# Refining a minibinder against a helical face of dihydropteroate synthase

The binder covers a mostly helical patch of dihydropteroate synthase, a folate biosynthesis enzyme, here from Alphaproteobacteria. One target helix supplies much of this surface, with leucine, methionine and alanine side chains set among charged residues. A neighbouring helix and the target's N-terminus border it.

Target sequence: MIRARPLVQSGPRPSDALPLAGGPLWFRDVEMLVRGRPPRFIPAQTLDDETAERLSAPRAPVAGLAMDRPHVMGILNATPDSFSDGGDHVQVDVAVAAAERMAGEGVSILDIGGESTRPGAETVAEPEEVTRVLPVIEAVREELQTPISIDTRKSRVARAALAAGADIFNDVSALTFDGQSLDVVRRTGAPVCLMHAQGDPQTMQDAPHYKDVLLDVYDWLERRVLMIEAHGVRRDRMLIDPGIGFGKTLEHNLALLRGLSLFHGLGCPVLVGASRKRFIGTIAGVEDAKARDPGSHAVLAAALGQGVQVVRVHDTGGAMQTLRLWRALNDPNWGGAQGGQT

Starting minibinder, 91 residues: DDDDDEEHDEILKNPENKKAIRRLFKFMIRNDPKWRKQFKEVFGVDDVDEFLDNLAEKMDDDIMKDFLRFLGEGDDMKGFLKFLKKFKKKL

Backbone model:
């Protein structure tokens, strides 16, 4: 199997270049990747029509958001640890205030979750997960029209959240954890985020193993996209995420981040979440996760340079500043009077 | 069961879903050496790629339903071999 990774460029687009995913970036050349072989570089003009179309065609809007430009997804953990100072309940008013702040900063998506999927996390029971997220989603929707993604692996949580006003189903298991989750997507038509992970959250970091992590993750995501399509869900309902830090070593994470543009070959918007992760702290010499935001924004900017459409972050204020400056530097039509009220 | 059959019938009304099912079938065989080996053994062929393209075009609705059922049953090697042998019999 041969895979084509665009060599992404910014600035005024040459007439012989293809647009990347219908956005402001472009490519004239691709890296052809074959397992066990050195990469070859070929002109984009020599690609077969299907490959060229998948890399270059505009992506469909997601929850009303145009995918021809990048967006910040702000993390909003609806857990007692995140919003409770000595209580046993998620404090809805504190969660709403956080959501309002993020929206005021210009965040495009509020990612609400009631179960941690970080390495080492224990599973939360389904009724408890619903109890955590539903009041927050309802209260946020009452105050804001900002798109809401529900971060869950459980079909009943997703169904309840979508009925309560969530717009996007964000499943870090790519619908593999709960056999009913595919039916939720098919029946509701909600956009779905499909993330690659290797192993369970409890053990996923013990000994991650890949033959070629970039191609292994790409092929795994392709299989998931094809499986979901085979069950009647259109590809334009899917976002894909290589799952930085989910069953991966430091070197695996770097390989994925260096090769992010490959994932446009699936014809879906690319979502990346690298915020505050351990590999940033290791490389930058920063032990405290909350102190990793400068490094997180550097990784975010590199991902934007690979054409990533959605970046998932903790520090939304800093990420929005990074995004605005990145666009000013890389949009060939920048003149100070842009079409967005970012 | 009966709910699965109705769901599969609805899926197969759309030609784009049929194209996706054929693409998945070919992808699974091409991308995994173990599945490719079992495919070669069942059909007795040396040139998998051209034969597979032709075979995928012969997937009728009944074969596609069989494939969807195999996928729903965990898509393991035992189920795959059962599906391939049933497909060959229907040719």
């Amino acid at each position: 199997m041969i895979r084509a990774r665009p060599l992404v460029q910014s600035g005024p687009r040459p007439s012989d270049a293809l647009p990347l995913a219908g956005g402001p970036l472009w490519f004239r050349d691709v890296e052809m990747l074959v397992r066990g072989r050195p990469p070859r570089f070929i002109p984009a003009q020599t690609l077969d029509d299907e490959t060229a179309e998948r890399l270059s065609a505009p992506r469909a809007p997601v929850a009303g958001l145009a995918m021809d430009r990048p967006h910040v997804m702000g993390i909003l953990n609806a857990t007692p640890d995140s919003f409770s100072d000595g209580g046993d309940h998620v404090q809805v008013d504190v969660a709403v205030a956080a959501a309002e702040r993020m929206a005021g900063e210009g965040v495009s998506i509020l990612d609400i979750g009631g179960e941690s999927t970080r390495p080492g996390a224990e599973t939360v029971a389904e009724p408890e997960e619903v109890t955590r997220v539903l009041p927050v989603i309802e209260a946020v929707r009452e105050e804001l029209q900002t798109p809401i993604s529900i971060d869950t692996r459980k079909s009943r949580v997703a169904r309840a959240a979508l009925a309560a006003g969530a717009d996007i189903f964000n499943d870090v298991s790519a619908l593999t954890f709960d056999g009913q989750s595919l039916d939720v997507v098919r029946r509701t038509g909600a956009p779905v985020c499909l993330m690659h992970a290797q192993g369970d959250p409890q053990t996923m970091q013990d000994a991650p193993h890949y033959k070629d992590v970039l191609l292994d993750v790409y092929d795994w995501l392709e299989r998931r996209v094809l499986m979901i399509e085979a069950h009647g869900v259109r590809r334009d309902r899917m976002l894909i995420d290589p799952g930085i830090g989910f069953g991966k070593t430091l070197e695996h994470n770097l390989a994925l981040l260096r090769g992010l543009s490959l994932f446009h070959g699936l014809g879906c918007p690319v979502l990346v979440g690298a915020s505050r992760k351990r590999f940033i702290g290791t490389i930058a010499g920063v032990e405290d996760a909350k102190a990793r935001d400068p490094g997180s924004h550097a990784v975010l900017a590199a991902a934007l340079g690979q054409g990533v459409q959605v970046v998932r972050v903790h520090d939304t204020g800093g990420a929005m500043q990074t995004l605005r400056l990145w666009r000013a530097l890389n949009d060939p039509n920048w003149g100070g009077a842009q079409g967005g009220q970012t | 069961d009966d709910d699965d059959d109705e769901e599969h019938d609805e899926i197969l009304k759309n030609p784009e879903n049929k194209k996706a099912i054929r693409r998945l079938f070919k992808f699974m065989i091409r991308n995994d050496p173990k599945w490719r080996k079992q495919f070669k053994e069942v059909f007795g062929v040396d040139d998998v790629d051209e034969f597979l393209d032709n075979l995928a075009e012969k997937m009728d609705d009944d074969i596609m339903k069989d494939f969807l059922r195999f996928l729903g049953e965990g898509d393991d090697m035992k189920g795959f071999l059962k599906f391939l042998k049933k497909f060959k019999k229907k040719l």

Each round makes one substitution in the working design, meaning the best version so far. All structures and changes in binding described here are computational predictions, and none is an experimental observation.

## The charged edge and the central helix

Round 1 changes binder glutamate 7 to arginine. In helix 1, Glu7 lies against target Arg186 and forms a salt bridge with it, but also sits near the negative target Asp183. Predicted binding stays about the same, so Glu7 remains. Arg7 pairs with Asp183 and still touches Arg186, but its charge is now close to target Arg186 and Arg187. The reversal seems to trade one mix of attraction and repulsion for another.

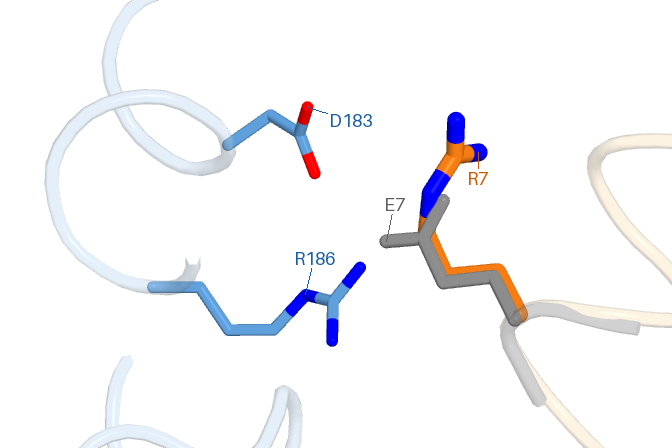
Glutamate 7 to arginine beside target Asp183 and Arg186, with the old side chain gray, the new one orange and target residues blue. The close-ups each come from a single predicted structure, whose polar contacts are dashed; some don't hold up in repeat predictions, and the text doesn't count them.

Round 2 takes phenylalanine 27 to leucine in binder helix 2, where the ring rests against target Glu222, Arg223 and Leu226. This is expected to hurt badly, and Phe27 stays. Leucine reaches the same residues, while binder Arg23 gains contact with target Leu226 and binder Leu68 loses target His231. A broad, flat ring probably covers this surface more fully than leucine can, even with the same neighbours.

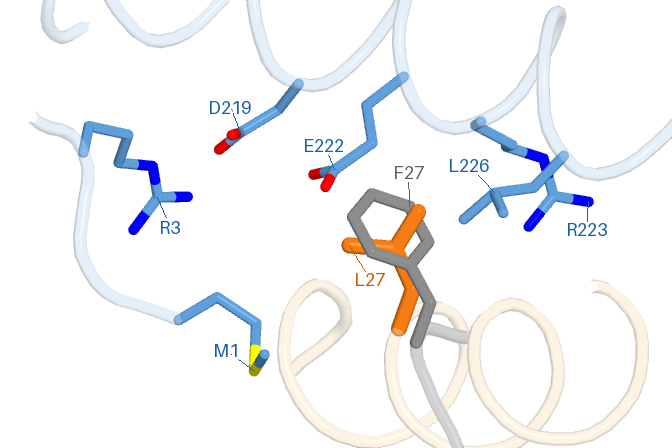
Phenylalanine 27 to leucine, with target Glu222, Arg223 and Leu226 among the surrounding residues.

In round 3, the substitution is leucine 68 to tyrosine, at a position in binder helix 5 that touches target His231. It is expected to help, and Tyr68 enters the working design. The tyrosine lies against target Ala230 and His231 and makes a hydrogen bond to the Ala230 backbone. Combining a ring with a polar tip apparently outweighs losing the salt bridge from binder Arg23 to target Glu50 and the contact from binder Leu71 to His231.

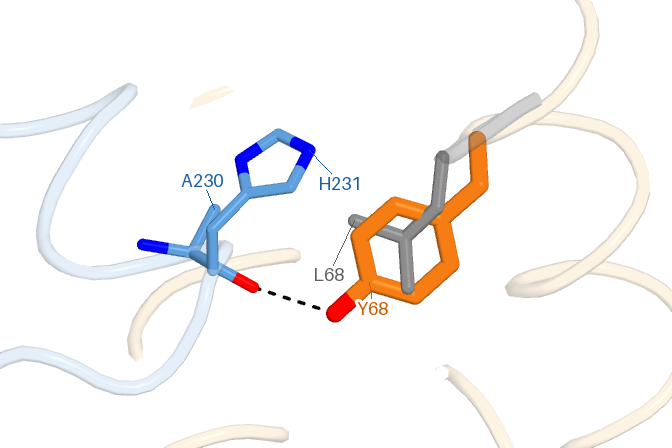
Leucine 68 to tyrosine beside target Ala230 and His231.

## Around target Arg223 and Arg186

Round 4 changes methionine 28 to alanine in binder helix 2. Met28 only grazes target Arg223. The substitution is expected to hurt and is dropped. Alanine has similarly marginal contact with Arg223, and binder Ala20 now meets target Ala230, so the contacts do not explain the loss. Methionine may help support the binder's own helices.

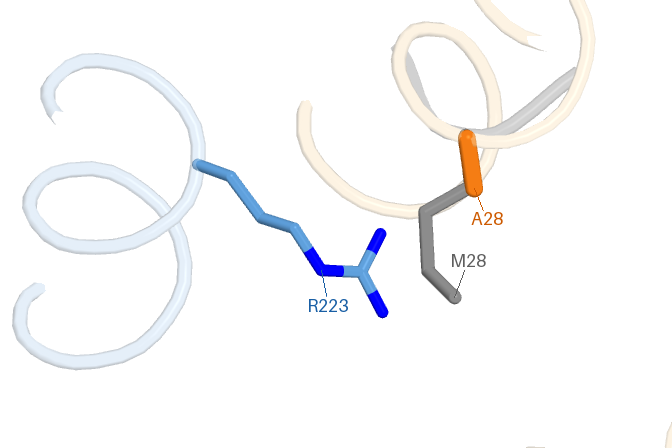
Methionine 28 to alanine near target Arg223.

Round 5 tries binder glutamate 7 to aspartate, shortening the side chain that leans on and pairs with target Arg186, near Asp183. Little change in binding is expected, and the working design keeps glutamate. Asp7 preserves the salt bridge and the nearby like charge but no longer nestles against Arg186, and binder Phe27 loses a contact with target Met1. Side-chain length appears to matter little at this edge.

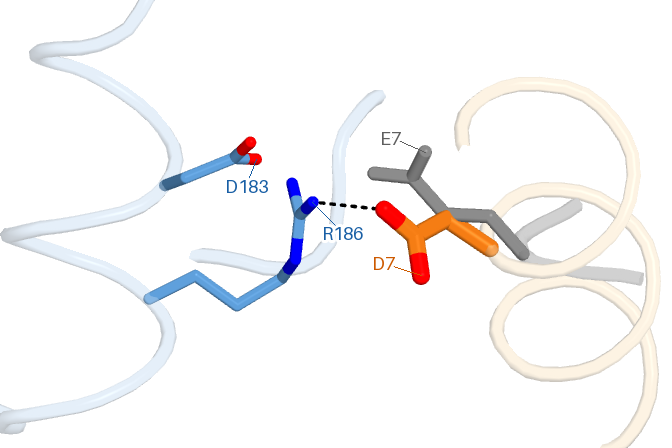
Glutamate 7 to aspartate beside target Asp183 and Arg186.

Round 6 takes binder methionine 28 to lysine, again replacing the residue that skims target Arg223. The prediction is that it hurts, so Met28 stays. Lysine puts a positive charge near Arg223, and the salt bridge between that arginine and binder Asp75 disappears. Repulsion may contribute, but since uncharged alanine also fares poorly, methionine's nonpolar bulk probably matters too.

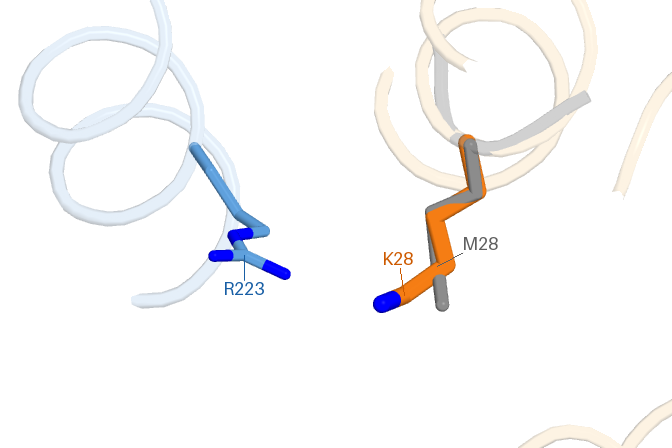
Methionine 28 to lysine near target Arg223.

## The two ends of the central helix

Round 7 changes asparagine 31 to arginine in binder helix 2, where Asn31 touches target Met1. This is expected to make little difference and is not carried forward. Arg31 contacts target Met1 and Arg3 and forms salt bridges with Asp219 and Glu222. Repulsion from Arg3, together with the cost of drawing charged groups out of water, may cancel their benefit.

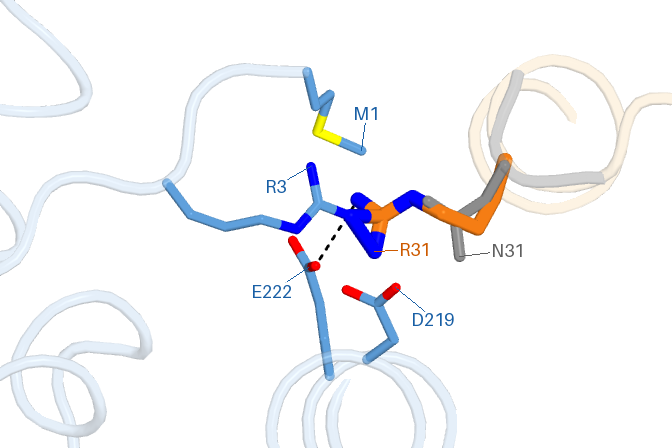
Asparagine 31 to arginine among target Met1, Arg3, Asp219 and Glu222.

Round 8 takes binder tyrosine 68 to lysine. The tyrosine rests on target Ala230 and His231 and hydrogen bonds to the Ala230 backbone. The swap is expected to hurt severely, so Tyr68 is retained. Lysine makes a hydrogen bond to His231 but gives up both the packing and the backbone bond. A polar contact from a flexible chain seems a poor replacement for the seated ring.

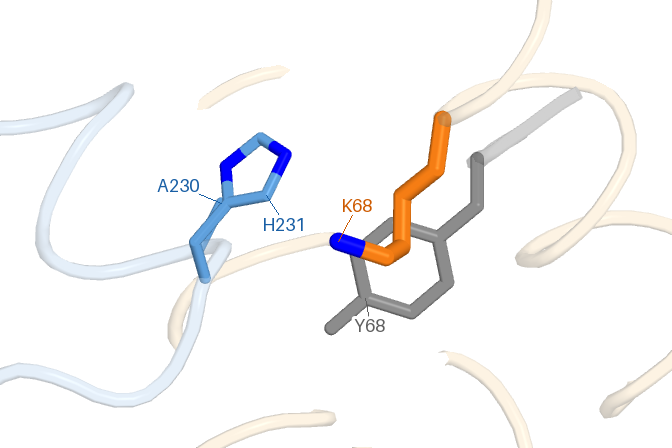
Tyrosine 68 to lysine beside target Ala230 and His231.

Round 9 tests methionine 64 to lysine, at a site in binder helix 5 with no lasting target contact. This substitution is expected to hurt greatly and is discarded. Lys64 makes no lasting contact either, yet nearby Tyr68 loses its bond to target Ala230 and its packing against His231. Binder Glu7 gains a salt bridge to target Arg187, and binder Asp75 settles against target Arg223. These scattered changes suggest a shifted pose, perhaps because Met64 helps hold helix 5 in place.

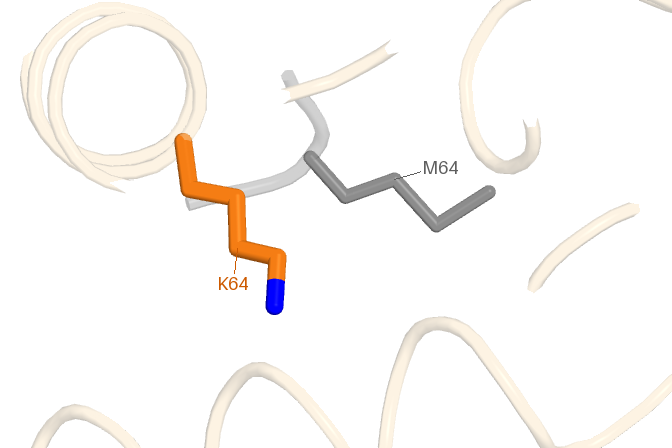
Methionine 64 to lysine, with the old binder overlaid on the new pose and no target residue near enough to draw.

In round 10, the substitution is binder asparagine 31 to isoleucine, at the position touching target Met1. Isoleucine is expected to help, and it joins Tyr68 in the working design. It keeps the Met1 contact and also lies against target Asp219. A compact nonpolar side chain probably fits the carbon-rich parts of these residues without bringing a charge near target Arg3.

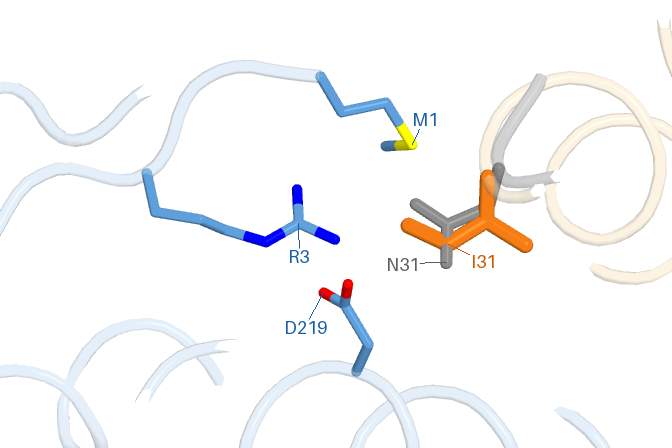
Asparagine 31 to isoleucine near target Met1, Arg3 and Asp219.

Round 11 changes binder tyrosine 68 to alanine. In the current working design, the tyrosine touches target His231 and bonds to the Ala230 backbone. Removing the ring is expected to hurt a great deal, and Tyr68 stays. Alanine has no persistent target contact, and binder Glu7 stops leaning on target Arg186. Taken with leucine and lysine, this suggests that the site rewards packing against His231, especially when the side chain also reaches the backbone.

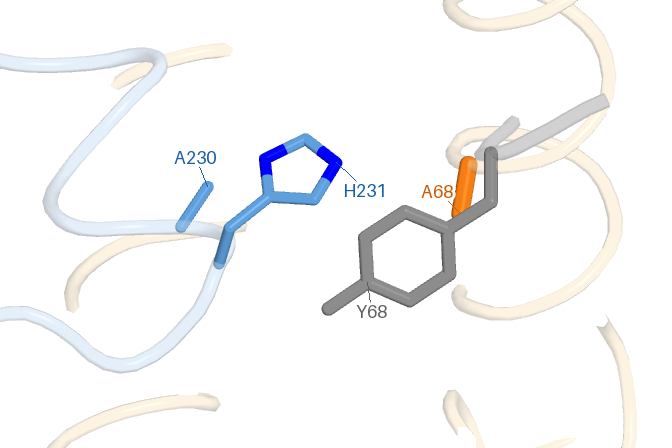
Tyrosine 68 to alanine beside target Ala230 and His231.

## Binder helix 2 and the periphery

Round 12 takes isoleucine 21 to valine in binder helix 2, where Ile21 meets target Ala230. The change is expected to help, so the working design now carries Val21, Ile31 and Tyr68. Valine keeps the Ala230 contact, and binder Ile11 gains one with target Arg186. Trimming a carbon may let the binder settle more comfortably against the target.

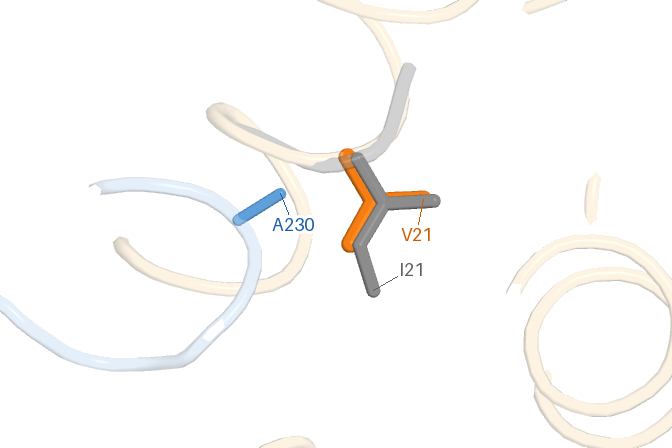
Isoleucine 21 to valine beside target Ala230.

Round 13 changes binder isoleucine 31 to phenylalanine, replacing a side chain that touches target Met1 and Asp219. Because this is expected to hurt, Ile31 remains. The ring keeps Asp219 but loses Met1, and binder Arg23 is no longer close to the like-charged target Arg54. Both side chains are hydrophobic, so shape is the likelier explanation, with the rigid ring fitting less well beside Met1.

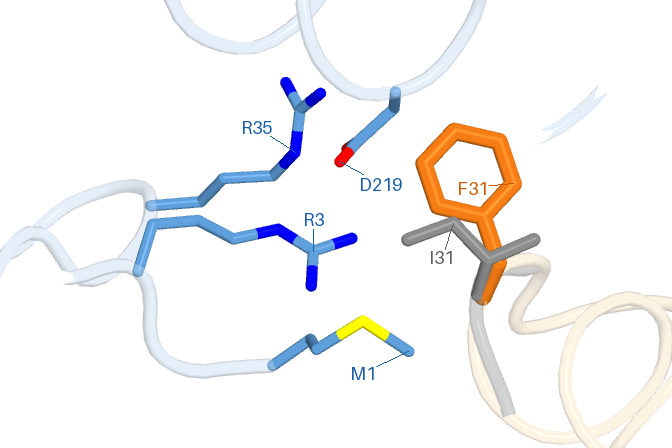
Isoleucine 31 to phenylalanine near target Met1, Arg3, Arg35 and Asp219.

Round 14 tries glutamate 41 to lysine in binder helix 3, where Glu41 has no sustained contact with the target. The expected effect is neutral, and glutamate is kept. Lysine also stays clear of the target, which probably explains why reversing the charge matters so little.

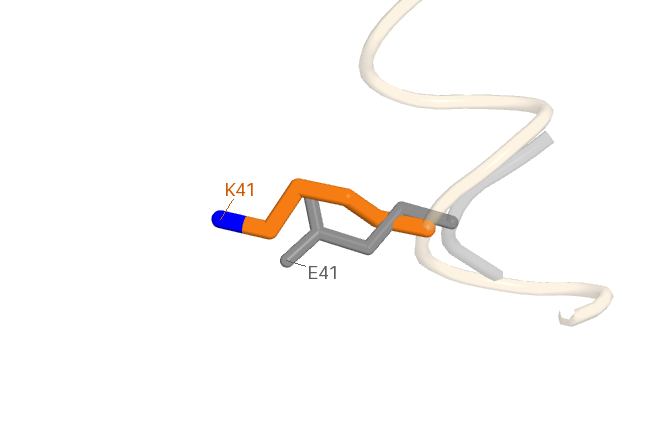
Glutamate 41 to lysine, with no target residue near enough to draw.

Round 15 changes aspartate 1 to serine in the binder's N-terminal loop, where Asp1 has no stable target partner. It is expected neither to help nor to hurt, leaving the working design unchanged. Serine finds no partner either, so this tip appears to contribute little to the interface.

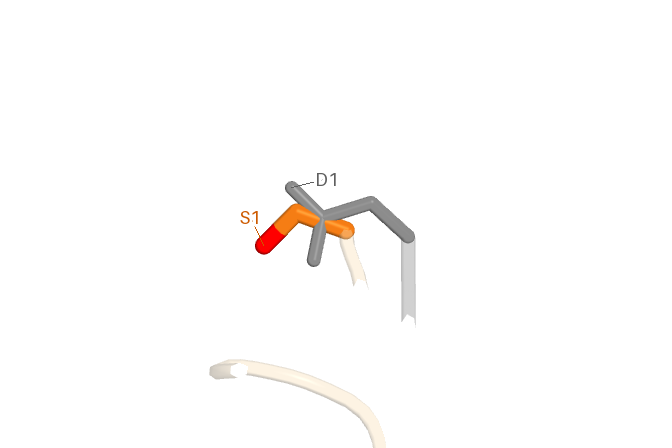
Aspartate 1 to serine, with no target residue close enough to show.

## The interface as a whole

The best design overall is the one from round 12. It combines leucine 68 to tyrosine, asparagine 31 to isoleucine and isoleucine 21 to valine. It is predicted to bind far better than the starting design, and its interface is modelled with confidence.

Final sequence: DDDDDEEHDEILKNPENKKAVRRLFKFMIRIDPKWRKQFKEVFGVDDVDEFLDNLAEKMDDDIMKDFYRFLGEGDDMKGFLKFLKKFKKKL

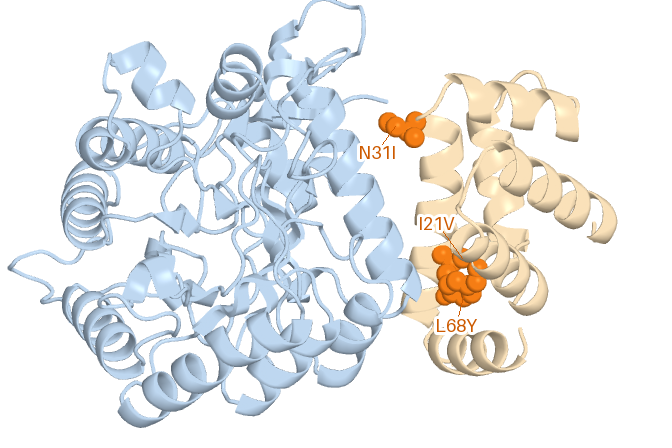
The final complex, with the target pale blue, the binder pale orange and the substituted Val21, Ile31 and Tyr68 as orange spheres.

The predictions favor a largely nonpolar face on binder helix 2. Phe27 spreads an aromatic ring over target Met1, Glu222, Arg223 and Leu226. Compact branched residues suit either side of it, with Val21 against target Ala230 and Ile31 against Met1 and Asp219. On helix 5, the preferred residue at position 68 is tyrosine, which both touches target His231 and bonds to the Ala230 backbone.

Binder Leu24 and Leu71 add nonpolar contact around target Met227, and binder Asp75 pairs with target Arg223, although no round tests these positions. Binder positions 1, 7 and 41 tolerate the substitutions tried.

The predictions argue against giving up the rings at binder positions 27 and 68, or placing phenylalanine at 31, where arginine's extra salt bridges also bring no clear gain over asparagine. They favor keeping Met28 and Met64 and avoiding lysine at both, even though these methionines make little or no contact with the target.